# Side-chain replacements in a minibinder against a LytTR family protein

The target was a LytTR family DNA-binding domain-containing protein from Agathobaculum sp.

Target sequence: MHIKILLEPLEGEVEVVIRGRMDDPLVQKLLGACRQVEQARRLFLYRDGRAFLCDYTEVDWFEARGGGVTAHMKGEELEAKCRLHELAEAAASRGFVQISKGLLVNVSQIRSVSAAFSGNYLAELKDGKTTLVISRKYVKSFRSYVMEVL

Starting binder sequence: MSEIEKLINQAFKVKKDFDKEYSDYAKRGDNDNREEIEDIKDLFDEDFDMFKEIKDEVKELAKKGKLDKKEARKFLRIYVKDFRQARKDFQKLA

Here is the predicted structure of the unmutated complex.
Amino acid sequence: MHIKILLEPLEGEVEVVIRGRMDDPLVQKLLGACRQVEQARRLFLYRDGRAFLCDYTEVDWFEARGGGVTAHMKGEELEAKCRLHELAEAAASRGFVQISKGLLVNVSQIRSVSAAFSGNYLAELKDGKTTLVISRKYVKSFRSYVMEVL
Amino acid sequence: MSEIEKLINQAFKVKKDFDKEYSDYAKRGDNDNREEIEDIKDLFDEDFDMFKEIKDEVKELAKKGKLDKKEARKFLRIYVKDFRQARKDFQKLA
């Protein structure tokens, strides 16, 4: 298997080119891996005993509460059945960054960031009603993430 | 908006988050697992640190004459009482 890495400083989406026979086991394994990456753009969220297949782009932020995690979407709240740190790992490639022990935010949904008390920051969301505190201990990692994603 | 009004809004935001965490803690009962209890403790501790930071900033603003000392004392009395009571209750269960 030959691997070439072509780095494009501009241009949109990541491209994967697989050259080989469709019946090659290695080609099938690579296709499976690509499908898993595409499926990682979505997650199951729950409410009233029902499961919803949601895209990460539909979630504005996650909030840890009393042993559970709430997904805040446009005008509704759903439950994520996993720990916040597991979500932070899974969602890091989908534009989410942890801004406190209990908050994981979709960077694309931040309207503005401003200085707050004692080295903490405030993130105002695009929904026009939500303001989240970026904890002082997370400010450095937040800035690093935003610089890398943008 | 004044510097004081901005700080008061931030204080109420932190207080609201803390109250949610306390409510969740109070509802968990005796059958919660230890991992969930530790997660709630971590959330409490983070918000308690922010409460202390806000408390210190209000005192500094009052000392510098940027906040009326009488109003600062009144705000801190209410704000501190609720946080300390919740922290105390949490420590009894830990």

All structures and binding outcomes described here were computed, and none was measured.

## The first two helices and the target's Phe117

The first trial changed the binder's valine 58 to isoleucine, and predicted affinity decreased relative to the starting design, which served as the reference. Val58, in helix 2, had made no consistent contact with the target, so the contacts did not explain why the variant could not be placed reliably.

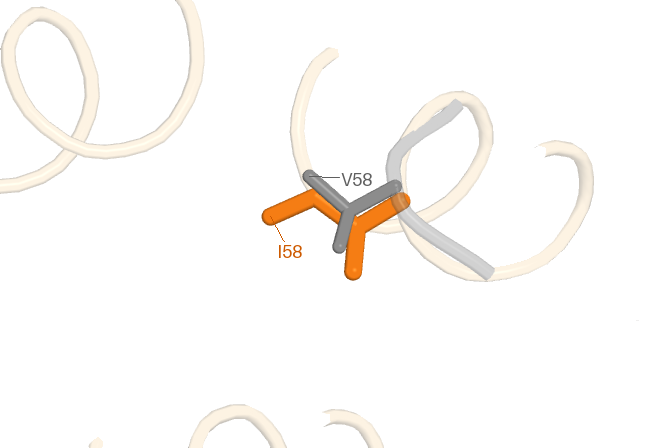
Valine 58 to isoleucine, with no target residue near enough to draw; close-ups show old side chains in gray, new ones in orange and target residues in blue. The close-ups each come from a single predicted structure, whose polar contacts are dashed; the description keeps to bonds found in a majority of the models.

Replacing isoleucine 54 with leucine had a negative predicted effect. Ile54, also in helix 2, had rested against the target's Phe117, whereas the leucine variant had no dependable binding mode. Since the two residues are isomers, the position of the branch may have mattered more than hydrophobicity.

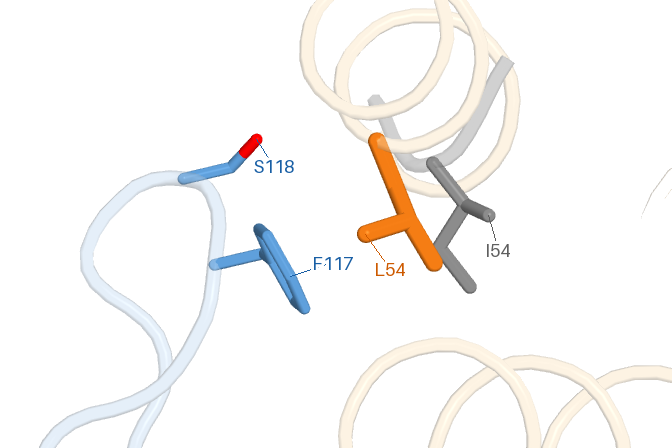
Isoleucine 54 to leucine, beside the target's Phe117 and Ser118.

With phenylalanine 12 changed to leucine in helix 1, predicted affinity decreased. Phe12 had no lasting contact with the target, leaving no direct explanation for the variant's uncertain placement.

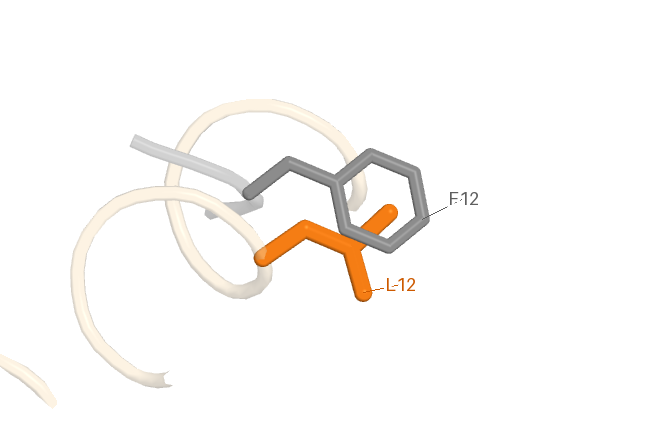
Phenylalanine 12 to leucine, with no target residue close enough to show.

The fourth trial combined aspartate 42 to glutamine with isoleucine 54 to methionine, and the predicted effect was negative. Asp42 had only grazed the target's Lys101, while Ile54 had lain against Phe117. No reliable complex emerged. An unbranched methionine may have fitted the ring poorly, but the two replacements were not tested separately.

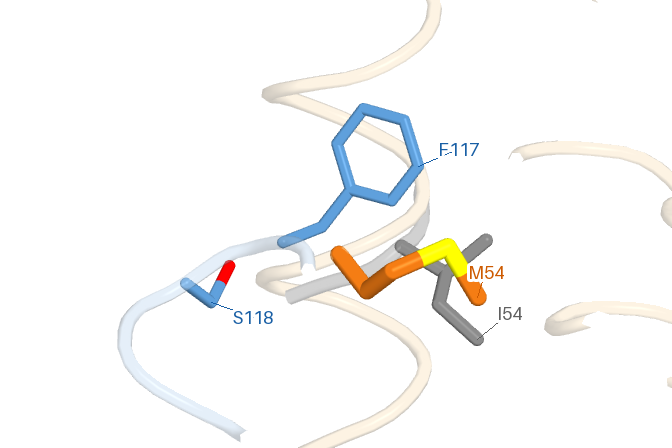
Isoleucine 54 to methionine, near the target's Phe117 and Ser118.

## Polar contacts along helix 2

Predicted affinity decreased when glutamate 35 to serine, glutamate 36 to histidine and glutamate 46 to threonine were introduced together. Glu35 had formed a salt bridge with the target's Arg83, Glu36 had touched Gly67, and Glu46 had lain against Ser100 and Lys101, hydrogen bonding to the latter's backbone. Removing three carboxylates from a face opposite basic residues plausibly explained why the variant found no settled position.

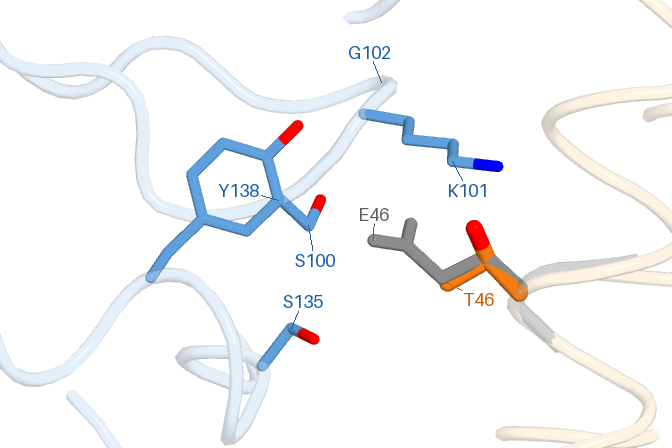
Glutamate 46 to threonine, overlaid on the earlier design's pose near the target's Ser100, Lys101 and Tyr138.

Lysine 20 to tyrosine, paired with glutamate 53 to histidine, also had a negative predicted effect. The binder's Lys20 and Glu53 had formed salt bridges with the target's Glu63 and Arg136, respectively, and Glu53 had also hydrogen bonded to Asn120. Losing either charge pair could have contributed to the lack of a credible complex.

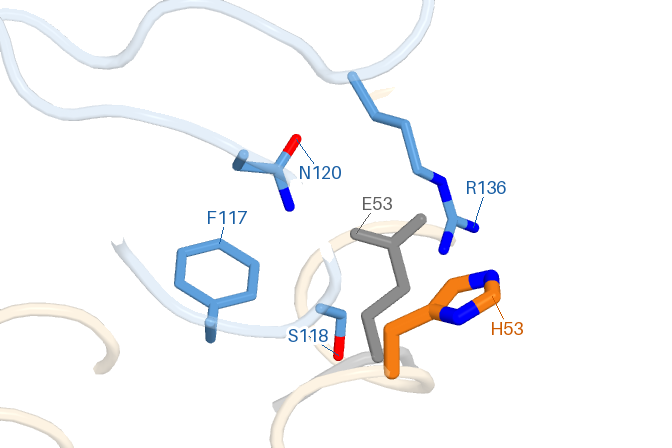
Glutamate 53 to histidine, overlaid on the earlier design's pose near the target's Phe117, Asn120 and Arg136.

The seventh trial introduced tyrosine 25 to tryptophan, methionine 50 to aspartate and glutamate 53 to proline, and predicted affinity increased. Neither residue at position 25 consistently touched the target. Met50 had packed against the target's Phe117, Val133 and Ser135; Asp50 instead hydrogen bonded to Ser135 and took over the Arg136 salt bridge from Glu53. Pro53 made a backbone hydrogen bond to Ser118.

The binder also shifted, bringing its Val58, Leu61 and Leu67 onto Phe117 as its Gln10 left that ring. The relocated charge and new hydrophobic packing may both have helped, although no single replacement could be credited. All three were carried into the new reference.

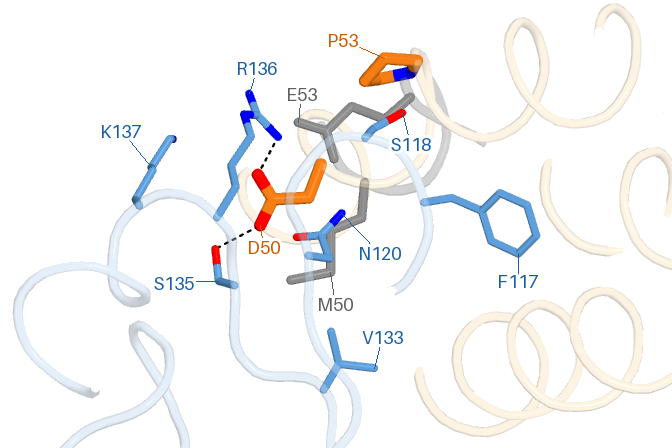
Methionine 50 to aspartate and glutamate 53 to proline, with the target's Phe117, Ser118, Ser135 and Arg136.

Changing aspartate 50 to glutamate produced a large decrease in predicted affinity. Asp50 had engaged the target's Ser135 and Arg136, but the variant could not be positioned with confidence. Because the charge was unchanged, the extra methylene probably put the carboxylate out of register with these partners.

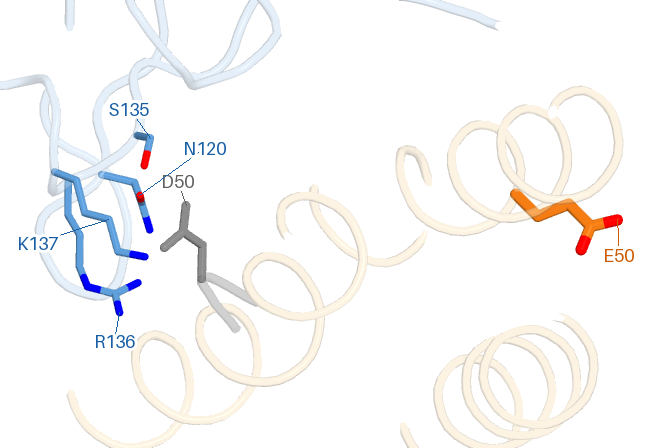
Aspartate 50 to glutamate, overlaid on the earlier design's pose beside the target's Ser135 and Arg136.

For glutamate 46 to glutamine, the predicted effect was strongly negative. In the reference, Glu46 lay against the target's Lys101 and formed a salt bridge with it. Glutamine has nearly the same shape but is neutral, so the loss of a defined complex suggested that this position depended on its charge.

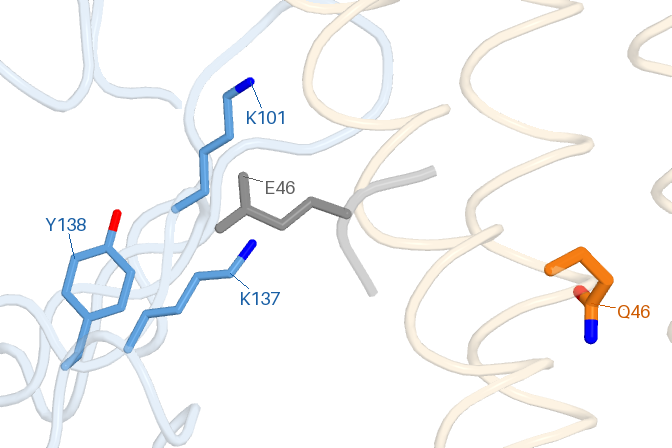
Glutamate 46 to glutamine, overlaid on the earlier design's pose near the target's Lys101, Lys137 and Tyr138.

## The Phe117 patch, helix 3 and the Gly67 loop

The tenth trial changed isoleucine 54 to valine, with a positive predicted effect. Valine preserved the contact with the target's Phe117, while the binder's Lys74 lost its packing against Thr131. Alongside the leucine and methionine trials, made in the starting design, this suggested a preference for a compact side chain branched at the beta carbon. Val54 entered the reference.

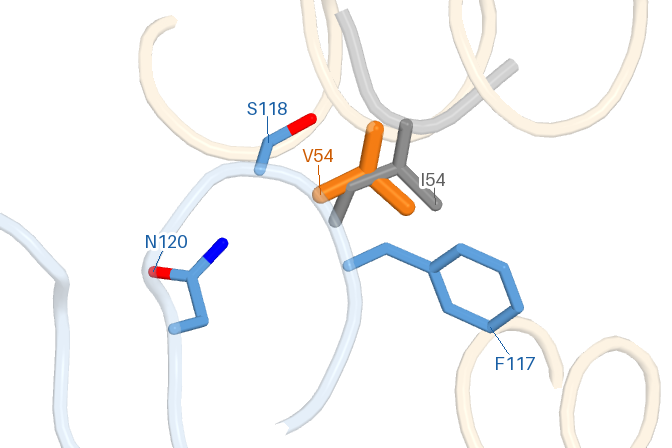
Isoleucine 54 to valine, with the target's Phe117, Ser118 and Asn120.

Predicted affinity decreased with glutamate 36 to tyrosine and alanine 72 to tryptophan. Tyr36 still touched the target's Gly67, and Trp72, in helix 3, still touched Phe117. The binder gained contacts from Asp49 to Arg136 and from Lys74 to Thr131, but lost Val58's packing on Phe117, Pro53's bond to Ser118 and a salt bridge between Asp50 and Lys137. The larger rings may have displaced their neighbours.

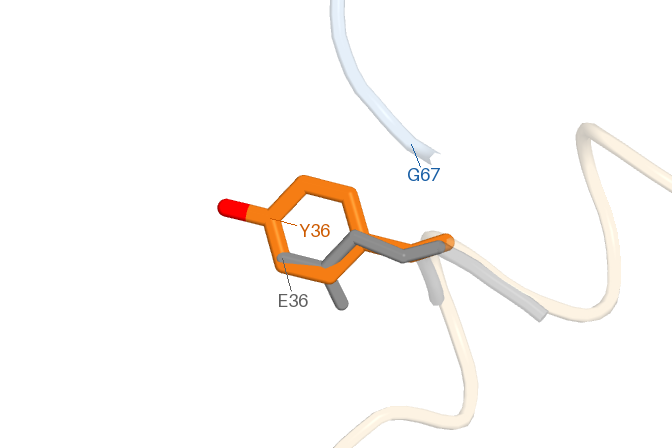
Glutamate 36 to tyrosine, beside the target's Gly67.

Glutamate 46 to lysine, glutamate 57 to aspartate and lysine 74 to valine together had a strongly negative predicted effect. Glu46 had by then paired with the target's Lys137, Glu57 had touched Phe117 and hydrogen bonded to Ser118, and Lys74 had paired with Glu124. No trustworthy arrangement remained. Charge repulsion, shorter reach and a lost salt bridge were all possible causes.

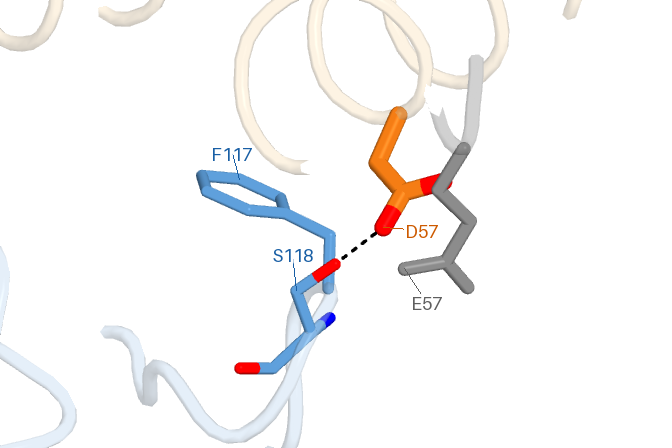
Glutamate 57 to aspartate, near the target's Phe117 and Ser118.

A large decrease in predicted affinity followed leucine 43 to methionine combined with aspartate 50 to proline. Leu43 had nestled against the target's Ala64 and Lys101, and Asp50 had bound Ser135, Arg136 and Lys137. Proline removes the carboxylate and can distort a helix, which might explain the unresolved binding mode, though Met43 could also have contributed.

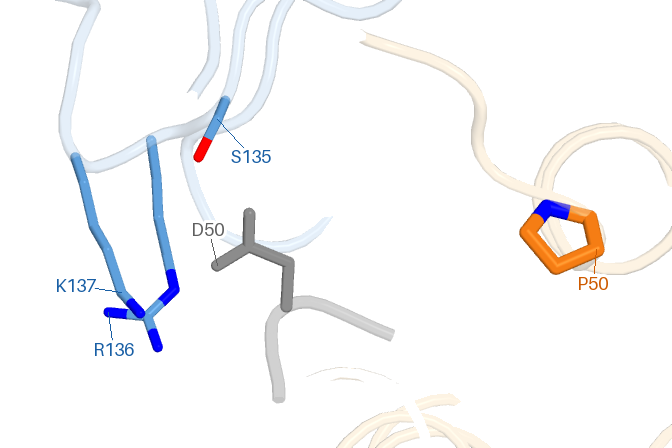
Aspartate 50 to proline, overlaid on the earlier design's pose beside the target's Ser135, Arg136 and Lys137.

When alanine 72 was changed to asparagine, predicted affinity increased. Asn72 kept alanine's packing against the target's Phe117 and added a hydrogen bond to its backbone, suggesting that a small amide suited this site. The binder's Glu71 and Lys74 also reached Leu122, and Asp49 gained a backbone bond to Arg136, although Pro53 lost its bond to Ser118. This variant became the reference.

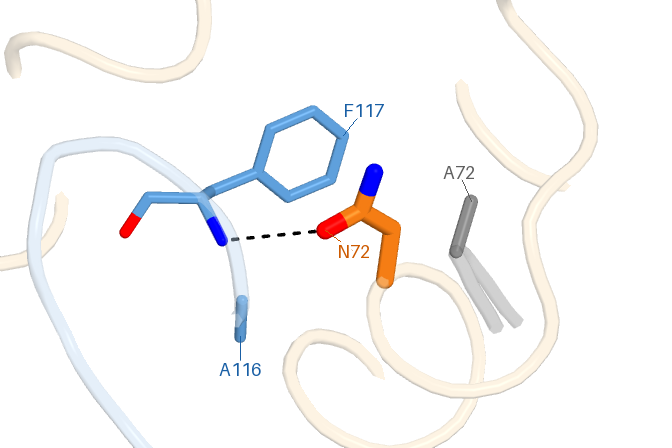
Alanine 72 to asparagine, with the target's Ala116 and Phe117.

Isoleucine 4 to leucine together with glutamate 36 to lysine had a positive predicted effect, and both were retained. Leu4 gave up a marginal contact with the target's Phe117, while Lys36 maintained the contact with Gly67. The binder's Asp50 exchanged its Ser135 hydrogen bond and Lys137 salt bridge for packing on Ser135 and bonds to Asn120 and the Arg136 backbone; Asp49 lost its bond to Arg136. These changes did not reveal which replacement helped.

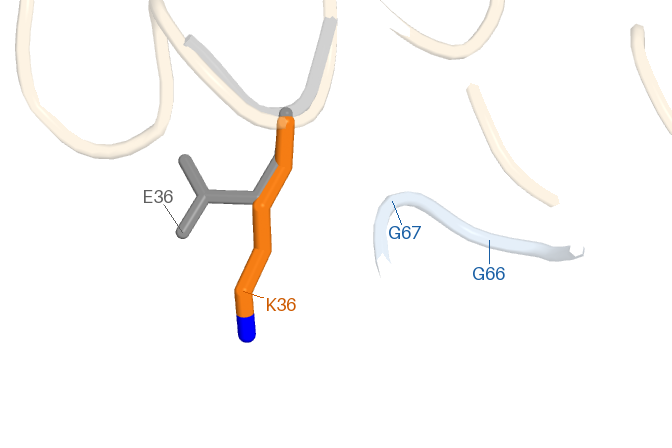
Glutamate 36 to lysine, beside the target's Gly66 and Gly67.

## The assembled interface

This last variant was the best overall, with a confidently modelled interface and far higher predicted affinity than the starting design. It carried Leu4, Trp25, Lys36, Asp50, Pro53, Val54 and Asn72.

Final binder sequence: MSELEKLINQAFKVKKDFDKEYSDWAKRGDNDNREKIEDIKDLFDEDFDDFKPVKDEVKELAKKGKLDKKENRKFLRIYVKDFRQARKDFQKLA

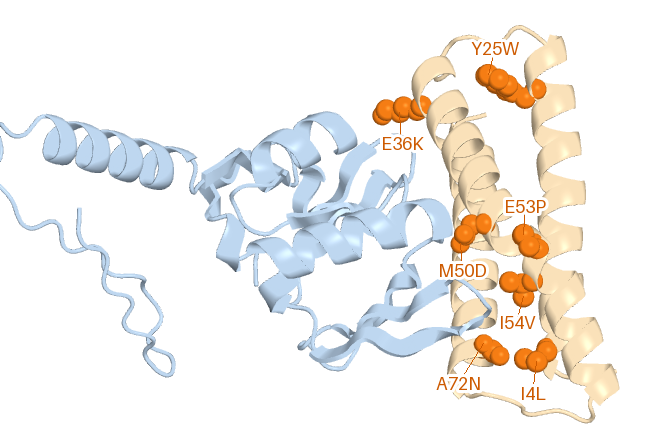
The final complex, with the target in pale blue, the binder in pale orange and side chains differing from the start as orange spheres.

The predictions favored enclosing the target's Phe117 with compact side chains from the binder: valines at 54 and 58, and an asparagine at 72 that also bound the backbone. The binder's Glu57, Phe75 and Leu76 completed this patch, while Phe75, Ile78 and Tyr79 covered the target's Val133, and Leu43 sat against Ala64 and Lys101. Several of these contacts were never tested individually.

Along the target's basic surface, the predictions favored carboxylates of suitable reach: a short aspartate at binder position 50 for Arg136, a glutamate at 46 near Lys101 and Lys137, and, on less direct evidence, Glu35 and Asp39 for Arg83. They argued against neutralizing position 46, lengthening the acid at 50 and placing leucine at 54, and more tentatively against crowding Phe117 with bulkier side chains.